Q: The target is 3-hydroxyacyl-ACP dehydratase from Campylobacterota, an enzyme of bacterial fatty-acid synthesis. Its sequence, possibly one domain of the protein, is: MIDGLYMILKHDLEEIIIKLTNESHPIFQAHFPNNPILPGFALIDIMAKILNDSIINIHHSKFITHCLPNDILVCKIKTEKKKRNMKIFKNEKKVSEIIYESK
The binder is a nanobody, and the starting design is: QVQLVETGGGLVQAGGSLRLSCAASGNTSNINSSGWFRQAPGKQRELVAAISSGGITDYADSVKGRFTISRDNTKGSVYLQMNSLKPEDTAVYYCAADVTIGSSEYSVYWGRGTQVTVSS

Folding the sequences together gives this model.
Amino acid sequence: MIDGLYMILKHDLEEIIIKLTNESHPIFQAHFPNNPILPGFALIDIMAKILNDSIINIHHSKFITHCLPNDILVCKIKTEKKKRNMKIFKNEKKVSEIIYESK
Amino acid sequence: QVQLVETGGGLVQAGGSLRLSCAASGNTSNINSSGWFRQAPGKQRELVAAISSGGITDYADSVKGRFTISRDNTKGSVYLQMNSLKPEDTAVYYCAADVTIGSSEYSVYWGRGTQVTVSS
Repeated sequence: MIDGLYMILKHDLEEIIIKLTNESHPIFQAHFPNNPILPGFALIDIMAKILNDSIINIHHSKFITHCLPNDILVCKIKTEKKKRNMKIFKNEKKVSEIIYESK
Repeated sequence: QVQLVETGGGLVQAGGSLRLSCAASGNTSNINSSGWFRQAPGKQRELVAAISSGGITDYADSVKGRFTISRDNTKGSVYLQMNSLKPEDTAVYYCAADVTIGSSEYSVYWGRGTQVTVSS
């Protein structure tokens, strides 16, 4: 389902930058056609795939605003053992915070 | 806060069917979108079906035409009808939901999962 949904612009140990594709991707159509948004569970799936994680528990997730087609998202990552703490930014403003544990 | 519980998993022969249910409890009137993920042993969790509050659906290519997601907006329940099951569909299946928690803020909730095993 997330194939072709994003392009990786940067991937290092502490930071991932992605660009979301345009509104024609089916996942954006899974809302009303006039209000294409990325579901929060889809963004978590994207980050876990890029990091090659197998999520076992989501401890916390908060989304301050929706992620939209063509958005450039900066994910800043802190990892402690098997736990990822991710803060996601759009235009230098935090839009999400996600904490999950993986295998 | 919202709690999600999956039921309906089990053992089934290839070619068979199962219907998974995701019961939501708590403040369920604010569920925006729901999805089903699956995770096979040693593999990454994958999103296989999604549904909006308005009933618009999407599916992974591997399940398209075999799986159908639906929701009951009155109960806040989400279902996954799985037909023509294959051994490669064997996984733990998880329900997930985006839930509004403030004026524009939302959180993602996940259930504990239900095991589906498809024997040849």
Where do the two meet?

A: Residues are numbered sequentially along each chain. The structures and the effects below all come from computation on modelled interfaces, not from experiment. In the starting model, the target's F41 sits at the centre, with the binder's S33, F37, L47, A50, A96, D98 and V108 packed around it. On one side lie the target's M1, P26 and A30, facing the binder's second loop (CDR2). On the other runs a target strand, S61 to F63, continuing into I64 and H66, which meets the third loop (CDR3). Framework residues Q44, R45 and W110 reach the target's A48 to I58.

Q: The starting design is the current lead. Were the binder to carry A50G+D58S+S104T+E105Q, how would it fare against the target relative to that lead?

A: Likely much worse, so the lead stays. A50 packs on the target's F41, but G50 only grazes M1. S58 loses D58's firm packing on M1 and P26. Q105 gives up E105's salt bridge with the target's K62 and rests on I64 instead, while T104 keeps the hydrogen bond to the backbone of I64. One plausible cost is that glycine has no side chain with which to cover an aromatic ring, though the four mutations can't be separated.

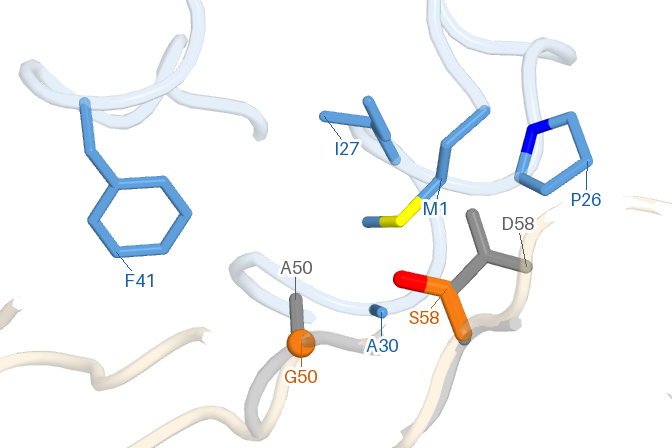
Close-up of A50G and D58S, with the old side chains in gray, the new ones in orange and the target's M1, P26, I27, A30 and F41 in blue. In every panel, a dashed line is a polar contact in that particular model; a bond that most other predictions lack is treated as absent in the text.

Q: Take S33Q in CDR1, I56F and Y59F in CDR2, and A97D in CDR3. Does S33Q+I56F+Y59F+A97D disrupt the binder's association with the target?

A: Yes, association is predicted to be weaker than the current lead's, and the mutations are dropped. S33 hydrogen-bonds to the target's H31 and packs on F41; Q33 packs on P39 and F41 but loses the H31 bond, which may be part of the cost. F56 moves from the target's A30 to Q29, F59 stays at the fringe near M1, and D97 finds no lasting partner.

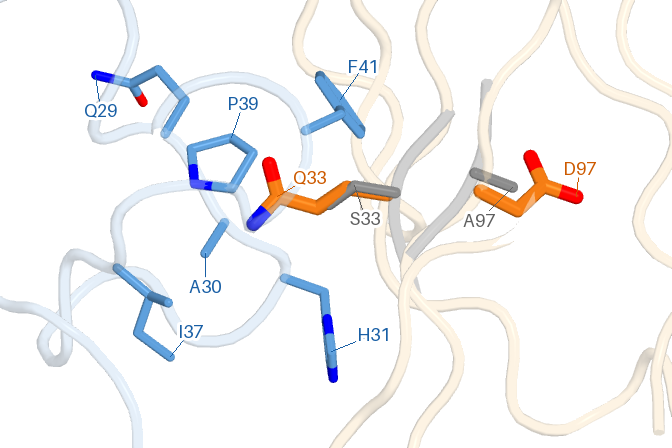
Close-up of S33Q and A97D, with the target's Q29, A30, H31, I37, P39 and F41.

Q: Next is S33H+D58M+D98V+S104V. Does this variant bind the target less well than the current lead?

A: Yes, much less well, by prediction; the lead is unchanged. The model no longer settles on a trustworthy placement, so the new contacts can't be read. What was at stake is clear: D98 hydrogen-bonds to the backbone of the target's G40 and F41, and S104 to that of I64. Valine's side chain can form neither bond, a likely contributor, but H33 and M58 changed at the same time.

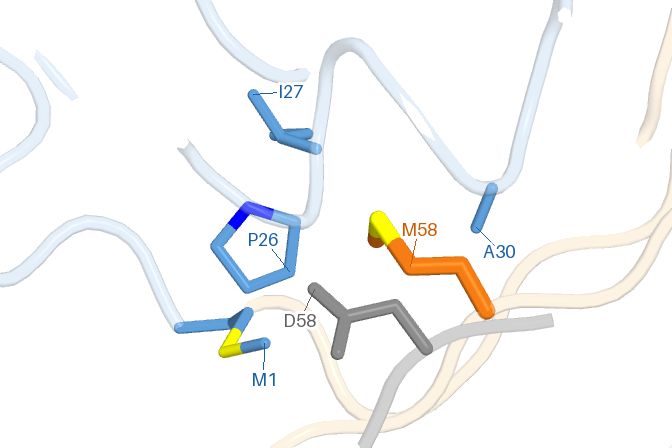
Close-up of D58M, with the target's M1, P26, I27 and A30.

Q: Is S52P+D98A+S104N+S107N deleterious to binding of the target?

A: Yes, strongly deleterious, according to the model, and none of it is kept. All four original side chains hydrogen-bond to the target's backbone: S52 at A30, D98 at G40 and F41, S104 at I64, S107 at S61. Proline and alanine have no side-chain group for such bonds, which probably hurts. Asparagine could still bond in principle, but the predicted complex is too uncertain to show whether it does.

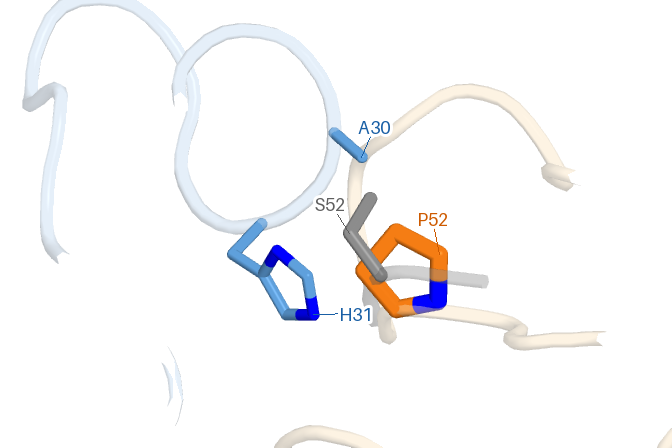
Close-up of S52P, with the target's A30 and H31.

Q: Y106 lies in CDR3, packed on the target's G40, F63 and H66, its backbone paired with that of F63. Would Y106F hurt how this binder sticks to the target?

A: No, it should help, and F106 is carried forward in the new current lead. The listed contacts are the same before and after, so they don't explain the gain. The mutation removes only a hydroxyl, and a purely greasy ring may simply suit this spot better.

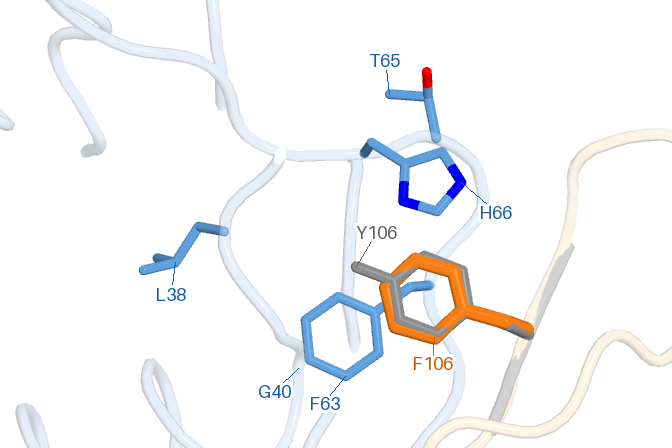
Close-up of Y106F, with the target's L38, G40, F63, T65 and H66.

Q: Were the binder to carry T100L+E105D+F106Y+S107E, how would it fare relative to the current lead?

A: Likely worse, so F106 stays. Y106 makes the same contacts as F106, and L100, like T100, touches nothing steadily. D105 keeps its packing on the target's I64 but loses the salt bridge with K62, perhaps because its side chain is shorter. E107 swaps a hydrogen bond to the backbone of S61 for packing on K62. A few contacts gained elsewhere don't make up for this, and the blame can't be divided.

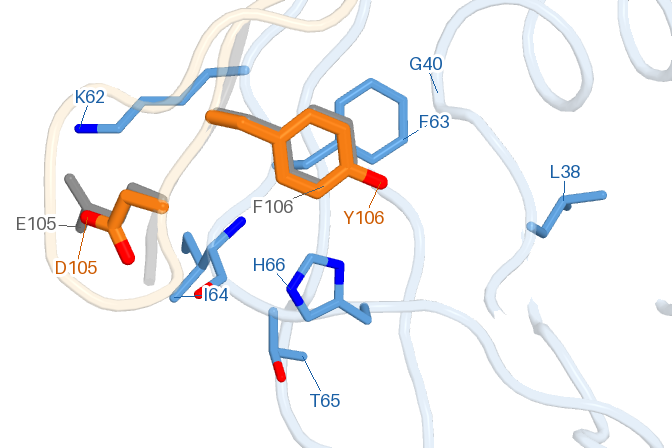
Close-up of E105D and F106Y, with the target's L38, G40, K62, F63, I64, T65 and H66.

Q: Does A50V+E105G+F106R+S107K disrupt the binder's association with the target?

A: Yes, severely, by prediction, and the lead stands. V50 actually touches more, adding the target's M1 and A30 to F41. R106 keeps the backbone pairing with F63 and bonds to H66, but leaves G40. G105 loses the target's K62, and K107 loses its bond to S61. Further off, R45 and S52 lose their backbone bonds. Placing two positive charges near the target's K62 is a likely problem.

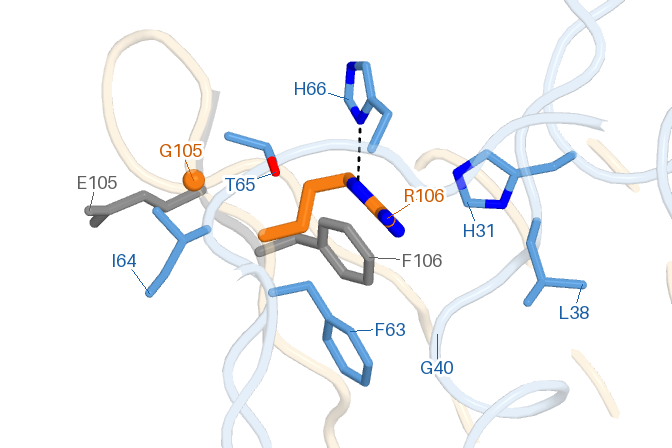
Close-up of E105G and F106R, with the target's H31, L38, G40, F63, I64, T65 and H66.

Q: S34, in CDR1, lies at the edge of the target's F41. Does the S34M variant bind the target less well than the current lead?

A: Yes, far less well, it is predicted, and S34 is retained. The contacts don't explain this: M34 grazes F41 just as S34 does, and Q44 and S52 even gain some packing.

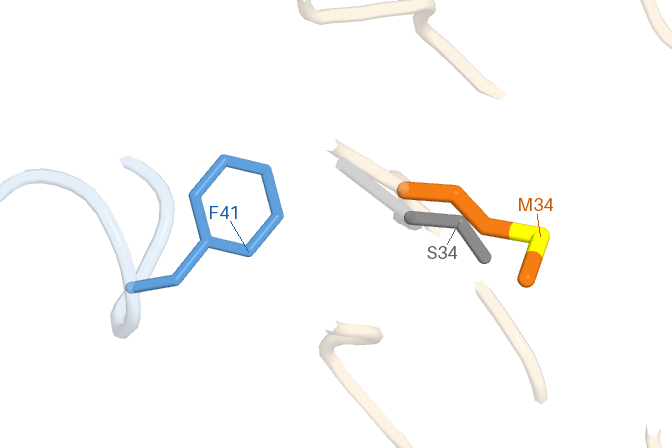
Close-up of S34M, with the target's F41.

Q: Is I56G+D58A+S103P+S104T, spread over CDR2 and CDR3, deleterious to binding of the target?

A: No; it is predicted to be advantageous, and all four mutations join the current lead. G56 gives up most of I56's packing on the target's A30. A58 keeps P26 but leaves M1, which A60 now covers. T104 preserves the bond to the backbone of I64, and P103, like S103, touches nothing steadily. Small, uncharged alanine may suit greasy P26 better than aspartate does, but the gain belongs to the group.

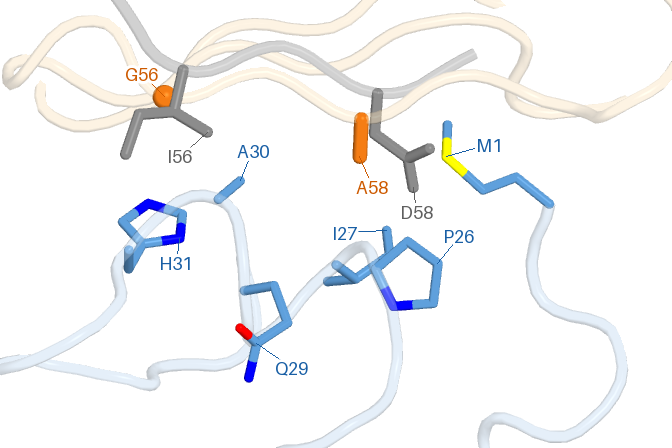
Close-up of I56G and D58A, with the target's M1, P26, I27, Q29, A30 and H31.

Q: Would G35L+Y59L+D98G+E105I hurt how this binder sticks to the target?

A: Yes, it's predicted to hurt badly, and the lead is unchanged. No dependable arrangement of the complex emerges. G98 has no side chain to hold the backbone of the target's G40 and F41 as D98 does, a probable loss. L35 also puts bulk beside F41, where glycine had left room.

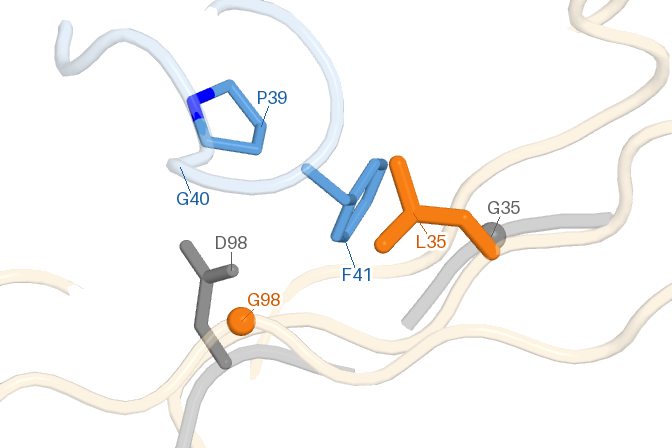
Close-up of G35L and D98G, the variant laid onto the earlier design's pose, with the target's P39, G40 and F41.

Q: Were the binder to carry N32D+A96M+E105I+F106A, how would it fare relative to the current lead?

A: Likely much worse, and nothing is kept. The modelled binder moves to a different place on the target. There D32 forms a salt bridge with the target's K19, and M96 skims M7 and L9, while I105 and A106 touch nothing steadily. Alanine lacks the ring that F106 sets against the target's F63 and H66, which may help explain why the original site is lost.

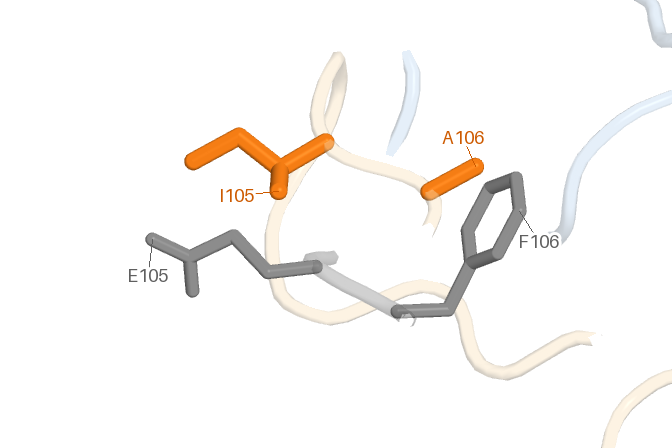
Close-up of E105I and F106A, the old binder laid onto the new pose, with no target residue close enough to be drawn.

Q: Does A58M+A96D+A97L+I101E disrupt the binder's association with the target?

A: Yes, association is predicted to be heavily disrupted, so the lead holds. The binder has no reliable modelled position. A58 had packed on the target's P26 and A96 on F41, with A97 and I101 peripheral. D96 would set a charge against an aromatic ring, a plausible fault, though not an isolated one.

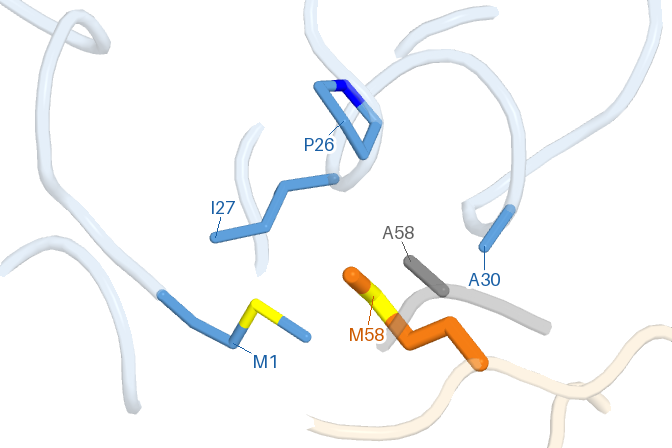
Close-up of A58M, with the target's M1, P26, I27 and A30.

Q: Does the S33D+S34M+T100Y+S107D variant bind the target less well than the current lead?

A: No, it is expected to bind better, and all four mutations are carried forward. D33 keeps the hydrogen bond to the target's H31 and packs on it too. Y100 reaches H66, packing and hydrogen-bonding where T100 touched nothing, probably because it is larger and aromatic. D107 gives up the bond to the backbone of S61, and R45 loses its bond to I55. M34 still only grazes F41; it fared badly alone in an earlier lead, so its own effect here is unknown.

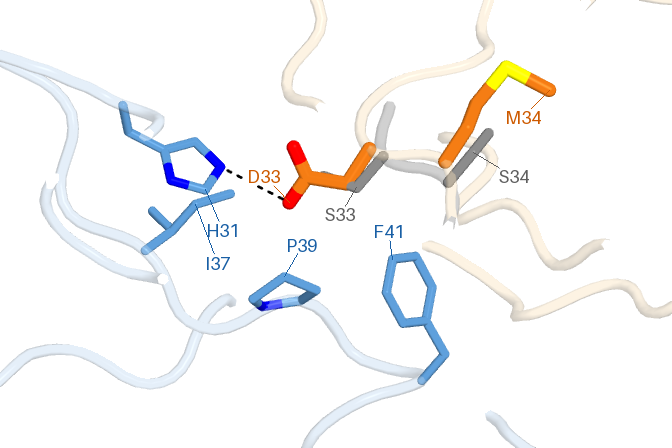
Close-up of S33D and S34M, with the target's H31, I37, P39 and F41.

Q: Is D33L+S52D+D98P+V108I deleterious to binding of the target?

A: Yes, highly deleterious, by prediction, and the lead remains. The binder again lands elsewhere: L33 packs on the target's L9, K19 and I72, D52 forms a salt bridge with K19, P98 sits on M7, and I108 touches nothing. Leucine and proline cannot replace the side-chain hydrogen bonds of D33 and D98, which may loosen the original site.

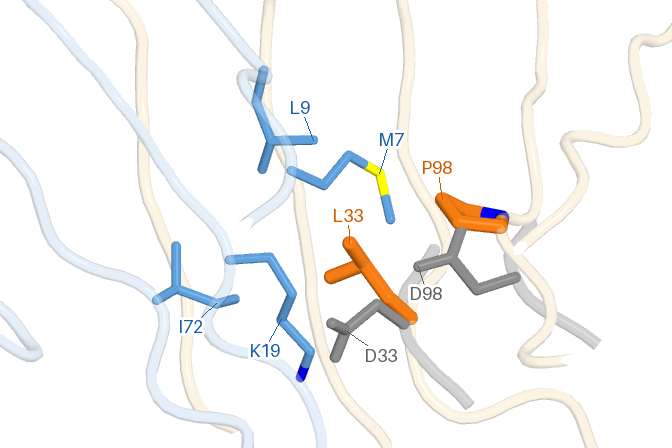
Close-up of D33L and D98P, the old binder laid onto the new pose, with the target's M7, L9, K19 and I72.

Q: D107 lies near the target's S61 and K62. Would D107E hurt how this binder sticks to the target?

A: No, likely no real effect; the current lead keeps D107. E107 packs on K62, where D107 only brushes it and S61. Both side chains are negative beside a positive lysine, which may be why they are interchangeable.

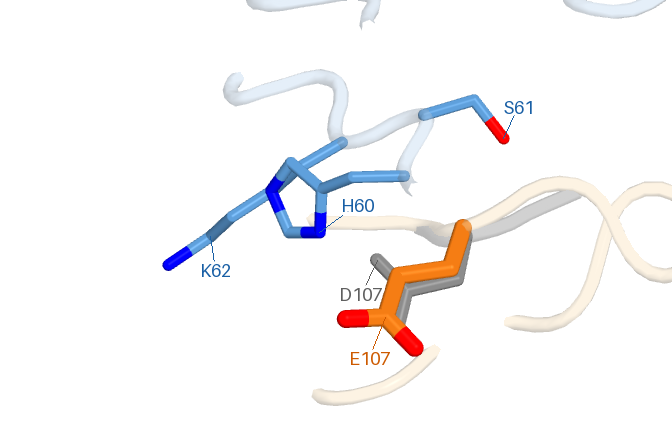
Close-up of D107E, with the target's H60, S61 and K62.

Q: A96 sits at the base of CDR3, packed on the target's F41. Were the binder to carry A96Q, how would it fare relative to the current lead?

A: Likely far worse, and A96 stays. The modelled complex becomes unreliable. With only this residue changed, the fault lies here: glutamine is probably too large and too polar for the space beside F41.

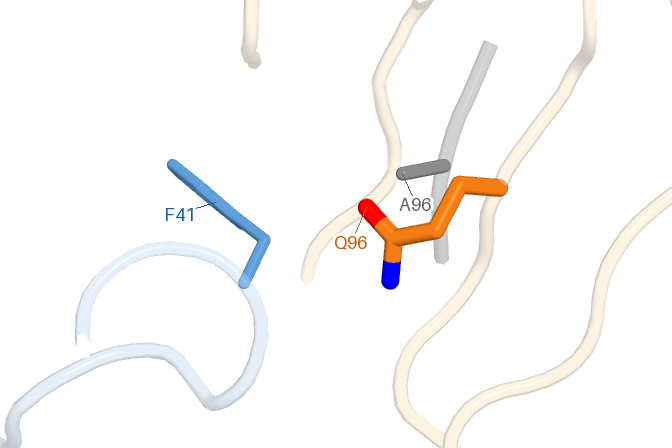
Close-up of A96Q, with the target's F41.

Q: Does D33S+S52L+A96L+Y100Q disrupt the binder's association with the target?

A: Yes, strongly, according to the prediction, so the lead is unchanged. S33 keeps F41 but loses the target's H31, and Q100 loses H66. L52 packs on A30 and H31 without S52's bond to the backbone of A30. L96 still packs on F41. Losing polar contacts to both histidines is a likely part of the cost, despite new contacts from R45 and G56.

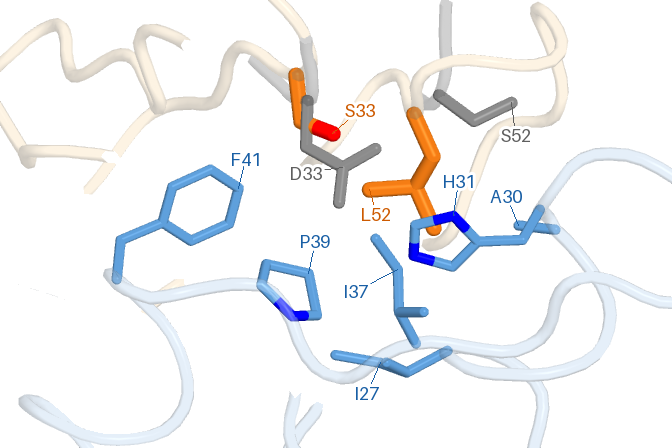
Close-up of D33S and S52L, with the target's I27, A30, H31, I37, P39 and F41.

Q: G35, in CDR1, just grazes the target's F41. Does the G35N variant bind the target less well than the current lead?

A: Yes, far less well, by prediction, and G35 is kept. No placement can be trusted. Glycine's contact is slight, so its value may lie in leaving space that asparagine would fill.

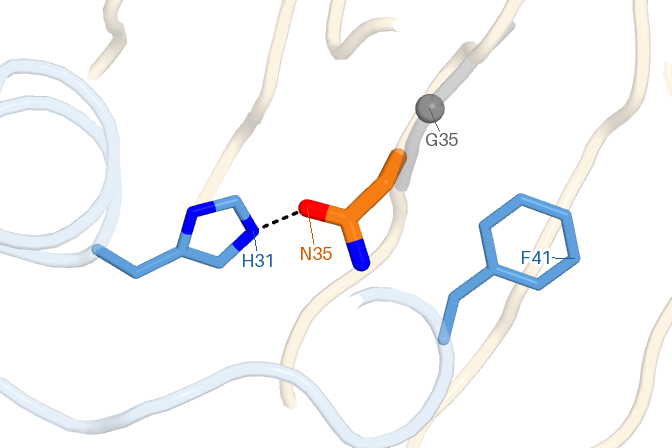
Close-up of G35N, with the target's H31 and F41.

Q: Is A96M deleterious to binding of the target?

A: Yes, severely deleterious, the model suggests, and A96 remains. The binding arrangement is again unresolved. Methionine is greasy, unlike glutamine, so size is the likelier objection at this position.

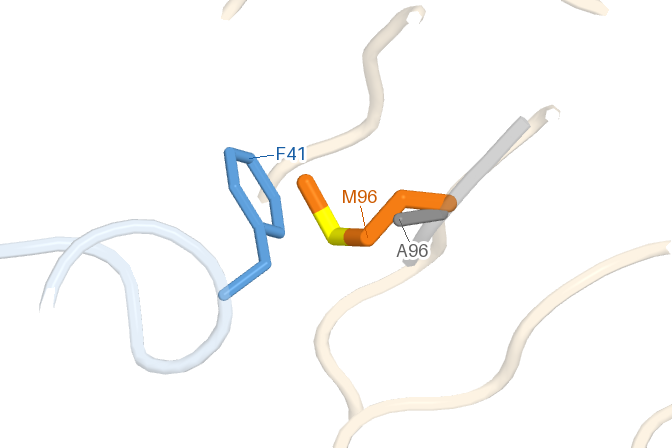
Close-up of A96M, the variant laid onto the earlier design's pose, with the target's F41.

Q: Which design is best overall?

A: The lead formed by S33D+S34M+T100Y+S107D, on top of Y106F and I56G+D58A+S103P+S104T. It is predicted to be far better than the start, with a confident modelled interface. Its sequence is: QVQLVETGGGLVQAGGSLRLSCAASGNTSNINDMGWFRQAPGKQRELVAAISSGGGTAYADSVKGRFTISRDNTKGSVYLQMNSLKPEDTAVYYCAADVYIGPTEFDVYWGRGTQVTVSS

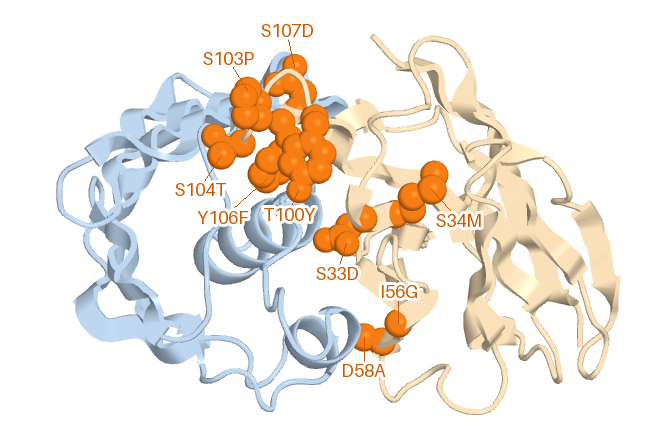
The whole final complex, with the target in pale blue, the binder in pale orange and the side chains that differ from the start as orange spheres.

Q: What does this target want from a binder?

A: Around the target's F41, the predictions favor small residues. A96 is the clearest case: glutamine and methionine each fail alone, and leucine and aspartate fail in groups. G35 also looks essential, and A50 is best left alone, though its replacements were tested only in company.

Against the target's strand, they favor an aromatic at 106, phenylalanine over tyrosine. Serine or threonine at 104 can hold the backbone of I64. At 107, aspartate and glutamate look equivalent near K62, while lysine appears only in a losing group. Glutamate at 105 is the safe choice, as every replacement sits in a losing group.

Polar anchors matter too. Keep D98 for the backbone of G40 and F41, and S52 for that of A30; every set that replaces either one loses. Aspartate at 33 suits H31 and tyrosine at 100 suits H66, though both arrived together. Near P26, small A58 is favored over methionine, again from grouped evidence.

Avoid bulk beside F41, positive charge near K62, and trading away side chains that bond to the target's backbone. M34 remains an open question: harmful alone in an earlier lead, yet present in the best design.